Scientist: A lone phenylalanine sits in a helix at this binding site, which also takes in an acidic strand and loop. The target is a bacterial DUF2442 domain-containing protein: MPRPIQVKPLENYRIWVKFSDGVEGTIDLSYLVGHGVFALWNDYQEFQKVRIGSSGEIAWSEDIDICPDAIYLKITGQKPEDLFPRLRELSVQHA

The starting binder is this nanobody: EVKLVESGGGLVQPGGSLRLSCAASGFINSDTTYAWYRQTPGKQRDLVADITDDGSTNYGDSVKGRFTISRDNTKNTVYLQMNSLKPEDTAVYYCTAKTATPDPYGIRYRSWGQGTQVTVSS

How do they meet?

Colleague: Every structure and outcome here is computed, and none is measured. Numbering runs sequentially along each chain, without an antibody scheme. The binder uses its third variable loop, CDR3. D103, P104 and Y105 gather at target Y31, while I107 and Y109 cover a hydrophobic patch around that phenylalanine, F38. K98, R108 and R110 engage the target's acidic stretch from E62 to D65.

Scientist: With the start as our incumbent, the best design so far, what do P104->Q and R108->Y do?

Colleague: They are predicted to weaken binding, so the incumbent stays. Originally, P104 rests on target Y31 and R108 shares a backbone hydrogen bond with target D65. The variant cannot be placed reliably, leaving its contacts unknown. Losing proline's rigidity or arginine's charge could each matter.

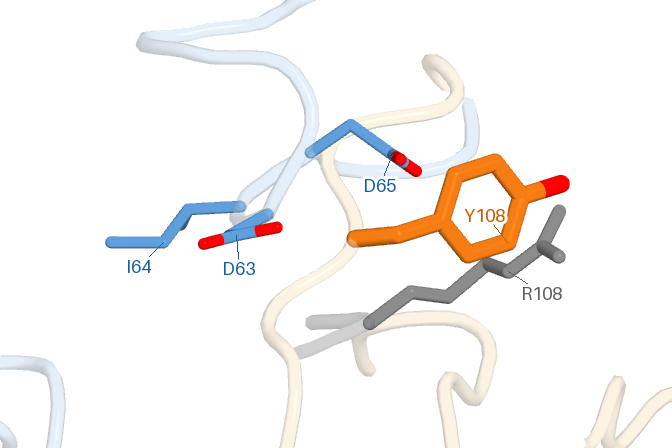
R108->Y is overlaid on the earlier pose near target D63, I64 and D65, with the old side chain gray, the new one orange and the target blue. These views use one predicted model apiece and draw its polar contacts as dashes; some don't hold up in repeat predictions, and the text doesn't count them.

Scientist: What about K98->D with D103->Y?

Colleague: That variant is inferior by the score, and its placement is uncertain. K98 makes a salt bridge to target D65 and a hydrogen bond to the backbone of E62, so an aspartate there would probably be repelled. D103's hydrogen bond to target Y31 is also at stake, so neither mutation takes sole blame.

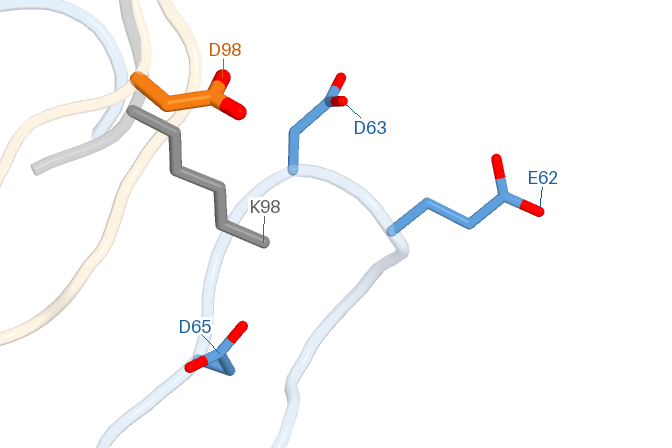
K98->D is shown with target E62, D63 and D65.

Scientist: And R108->K with Y109->N?

Colleague: Binding is predicted to weaken greatly, with no dependable arrangement of the two proteins. Lysine keeps the charge near target D65, though it offers fewer hydrogen bonds than arginine. Small, polar asparagine seems a poor substitute for the ring lying against target V37.

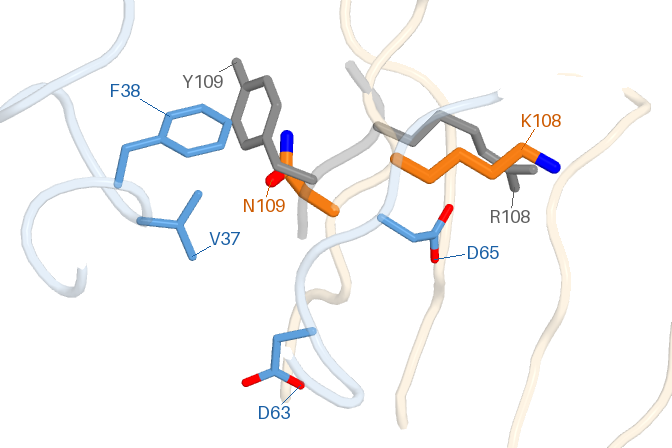
R108->K and Y109->N appear with target V37, F38, D63 and D65.

Scientist: How do I107->Y and R108->I fare?

Colleague: They are far inferior by the score. I107 nestles among target L32, F38 and I66, where tyrosine may be too bulky. Isoleucine at 108 also removes a positive charge near target D65. Both are inferences, since the new contacts are unresolved.

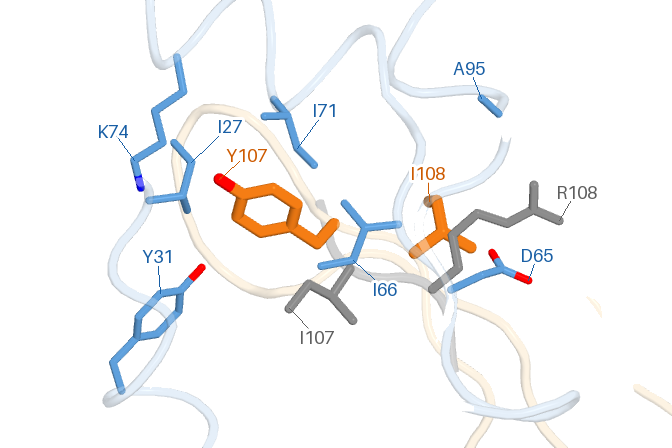
I107->Y and R108->I are drawn with target residues including Y31, D65 and I66.

Scientist: Suppose we take R108->Y and Y109->W.

Colleague: The prediction is much weaker binding, without a trustworthy pose. The original residues meet target D65 and V37, respectively. Two large neighboring rings may be hard to accommodate there, and arginine's charge is again gone.

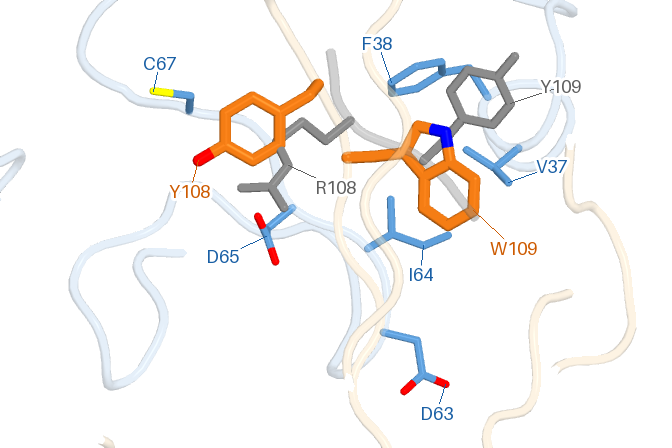
R108->Y and Y109->W are shown near target V37, F38, D65 and C67.

Scientist: What happens with I107->D and Y109->L?

Colleague: By the score, this variant is far inferior, and it has no clear position on the target. Burying aspartate among target L32, F38 and I66 would mean stripping water from a charge, a plausible cost. Leucine's effect at target V37 cannot be separated from that.

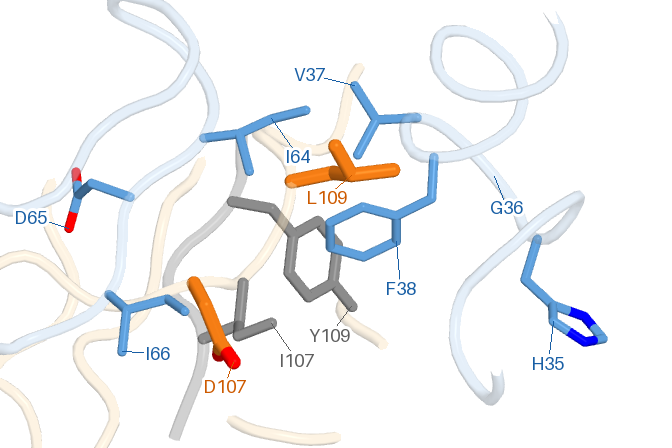
I107->D and Y109->L are overlaid on the earlier pose near target V37, F38 and I66.

Scientist: And A100->G with P102->A?

Colleague: Predicted binding is about unchanged, so the start remains the incumbent. Neither CDR3 position keeps a lasting contact with the target before or after, which may explain the tolerance.

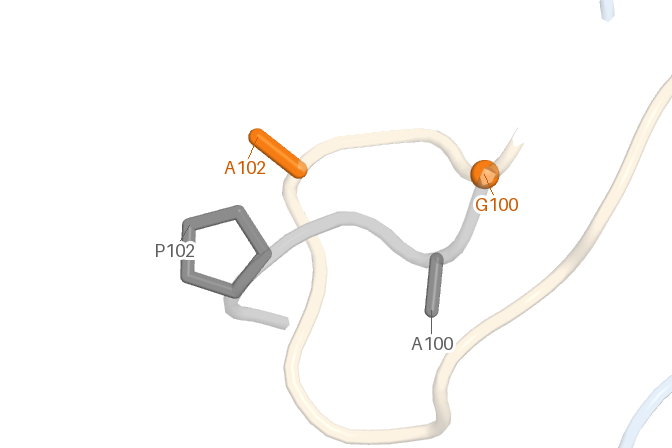
A100->G and P102->A are shown with no target residue close enough to draw.

Scientist: What of D54->S, in CDR2, together with I107->V?

Colleague: The variant is roughly level by the score and is not kept. Position 54 has no steady contact either way. Valine, one carbon smaller than isoleucine, still reaches target L32, F38 and I66. R108 gains a salt bridge to target D65, without an evident net benefit.

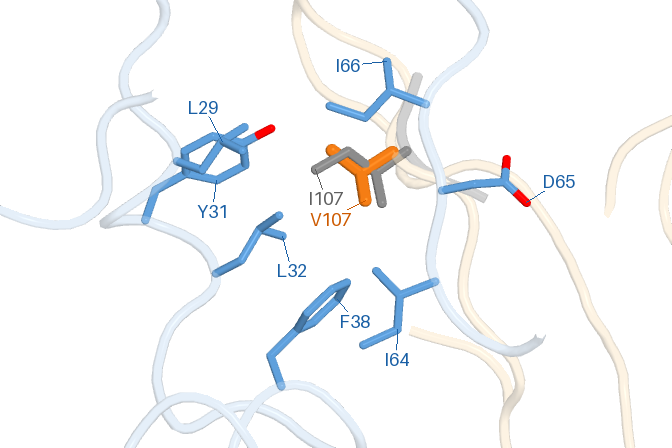
I107->V appears among target residues including L32, F38 and I66.

Scientist: How about Y105->V and Y109->I?

Colleague: These are predicted to strengthen binding, and the variant becomes the incumbent. Y105 lies against target I27, L29, Y31 and K74, whereas valine meets L29 and I66. I109 keeps target V37 and adds F38, and R108 gains the salt bridge to target D65. Compact hydrophobic side chains may seat the loop better, though neither mutation is isolated.

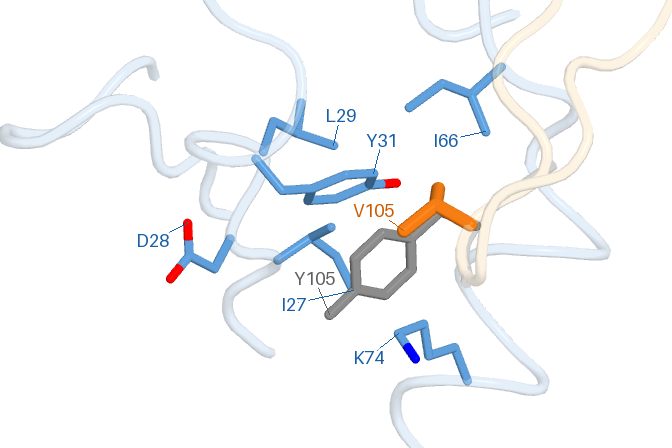
Y105->V is drawn with target I27, L29, Y31, I66 and K74.

Scientist: What do I107->P, R108->G and R110->T give?

Colleague: A variant far inferior by the score, whose docking is unsettled. In the incumbent, R108 and R110 bind target D65 and D63, respectively, through both backbone hydrogen bonds and salt bridges. Both charges disappear. Proline and glycine may also disrupt that strand-like pairing, along with the packing of position 107 on target L32, F38 and I66.

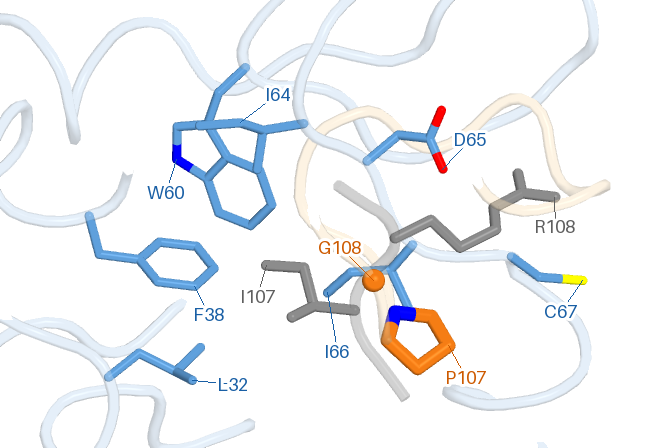
I107->P and R108->G are overlaid on the earlier pose near target L32, F38, D65 and I66.

Scientist: And T52->S, I107->V and I109->Y?

Colleague: This combination is superior by the score, and all three carry forward. V107 touches the same target trio as isoleucine, and the restored Y109 keeps V37 and F38. Position 52, in CDR2, has no stable contact either way. Binder T101 newly leans on target F38, suggesting a subtle resettling of the loop that cannot be credited to one mutation.

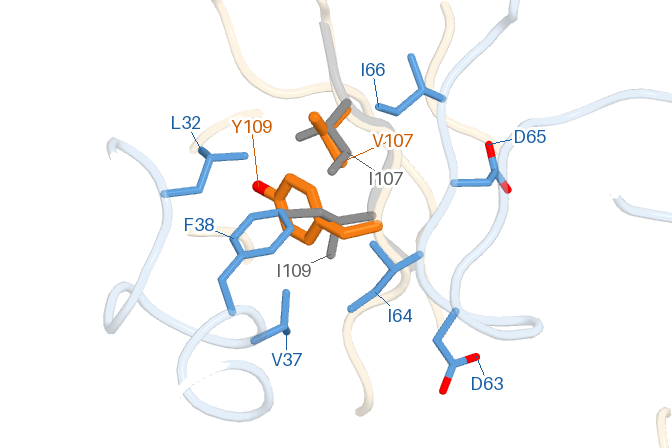
I107->V and I109->Y appear with target L32, V37, F38 and I66.

Scientist: What about N29->S in CDR1 with A100->R in CDR3?

Colleague: Binding is predicted to strengthen, making this the incumbent. Neither position holds onto the target before or after, so the contacts do not explain it. Longer-range attraction between arginine and the acidic site is only a possibility.

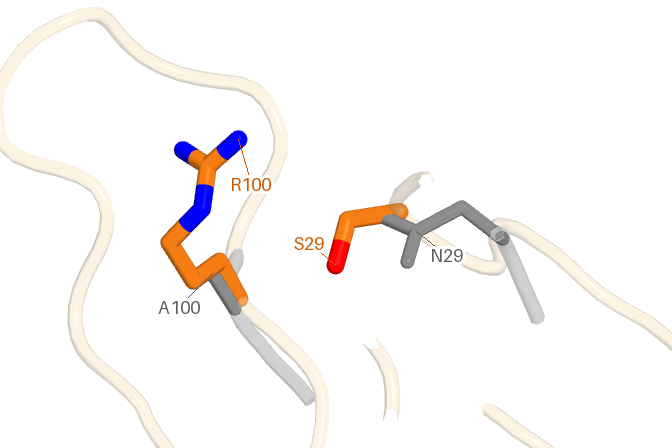
A100->R and N29->S are shown with no target residue within drawing range.

Scientist: How do R100->A and V107->I compare?

Colleague: They are inferior by the score and are dropped. Position 100 still lacks a steady partner. I107 adds target L29 and K98 picks up packing on target D63, but T101 loses target L32. Added contacts need not mean improvement, and either reversal could be responsible.

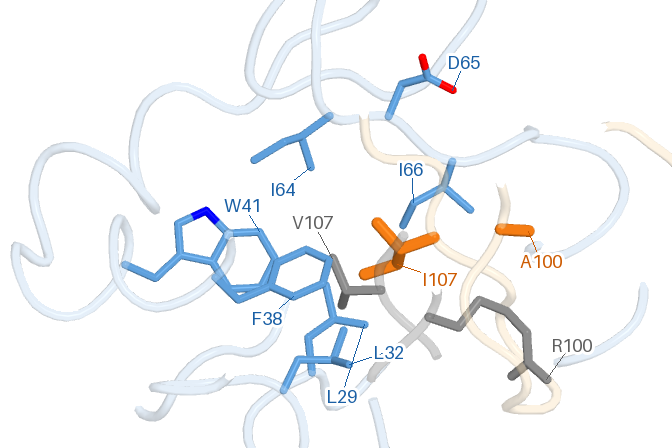
V107->I and R100->A are drawn with target L29, L32, F38 and I66.

Scientist: Suppose the mutations are D103->W and Y109->R.

Colleague: They are predicted to weaken binding sharply, and no reliable complex emerges. Tryptophan cannot accept a hydrogen bond from target Y31 as aspartate can, while arginine brings a charge to where tyrosine covers target V37 and F38. Either mismatch could contribute.

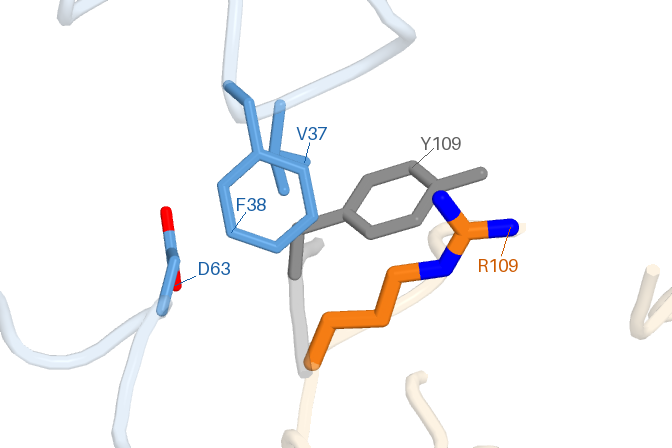
Y109->R is shown beside target V37, F38 and D63.

Scientist: What comes of P104->G, V105->I and R108->Q?

Colleague: The variant is inferior to the incumbent by the score. Glycine loses proline's faint brush with target A70, while I105 keeps target I66 and adds K74. Q108 retains the backbone bond to target D65 and makes another hydrogen bond to it, but loses the salt bridge and the contact with target C67. Lost charge or a floppier loop might account for the result.

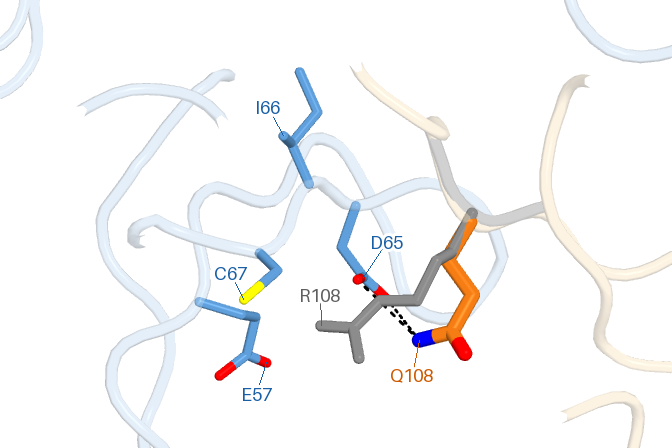
R108->Q appears with target E57, D65, I66 and C67.

Scientist: And D103->M with R108->Y?

Colleague: Much weaker binding is predicted, so the incumbent stands. M103 lets go of target Y31. Y108 keeps the backbone bond and packing with target D65, but gives up the salt bridge and target C67. The loop seems to shift: P104 now rests on target Y31, and V105 makes a backbone hydrogen bond to Y31 while leaving target I66. Those replacements apparently do not compensate.

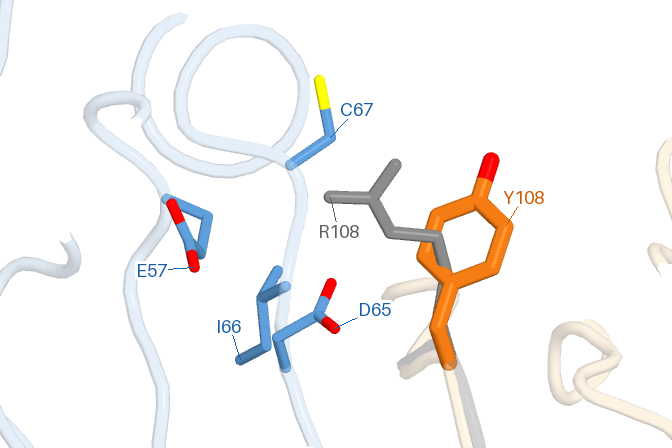
R108->Y is drawn with target E57, D65, I66 and C67.

Scientist: Which design is best overall?

Colleague: The one carrying N29->S, T52->S, A100->R, Y105->V and I107->V. It is far superior to the start by the score, and its interface is predicted with confidence. Its sequence is: EVKLVESGGGLVQPGGSLRLSCAASGFISSDTTYAWYRQTPGKQRDLVADISDDGSTNYGDSVKGRFTISRDNTKNTVYLQMNSLKPEDTAVYYCTAKTRTPDPVGVRYRSWGQGTQVTVSS

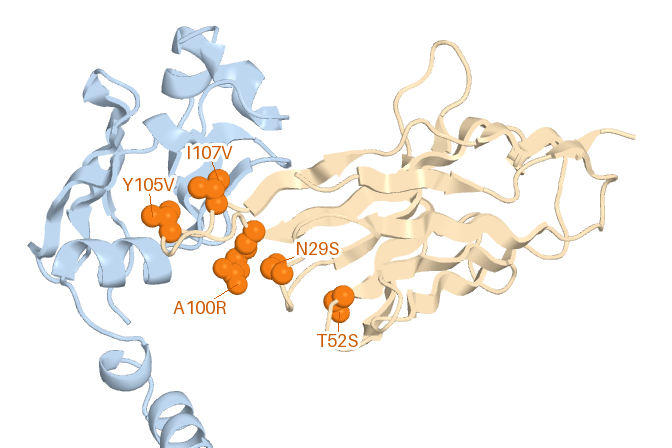
The whole final complex shows the target in pale blue and the binder in pale orange, with side chains that differ from the start as orange spheres.

Scientist: So what does this target want from a binder?

Colleague: The predictions favor a CDR3 that combines hydrophobic packing with positive charge. Compact V105 meets target I66, and V107 fits among L32, F38 and I66, where isoleucine is also accommodated. Tyrosine or isoleucine at 109 covers target V37 and F38, with T101 adding packing on L32 and F38. D103 hydrogen-bonds to target Y31, and framework E1 to the backbone of target G36.

Along the acidic stretch, they favor K98 and R108 for salt bridges to target D65, and R110 for one to D63, with both arginines also pairing backbone to backbone.

They disfavor variants that remove or reverse those charges, put charged or bulkier residues at 107 or 109, replace D103 with a large hydrophobic residue, or bring proline and glycine into 107 and 108. Because the mutations come in groups, each single-position preference remains an inference.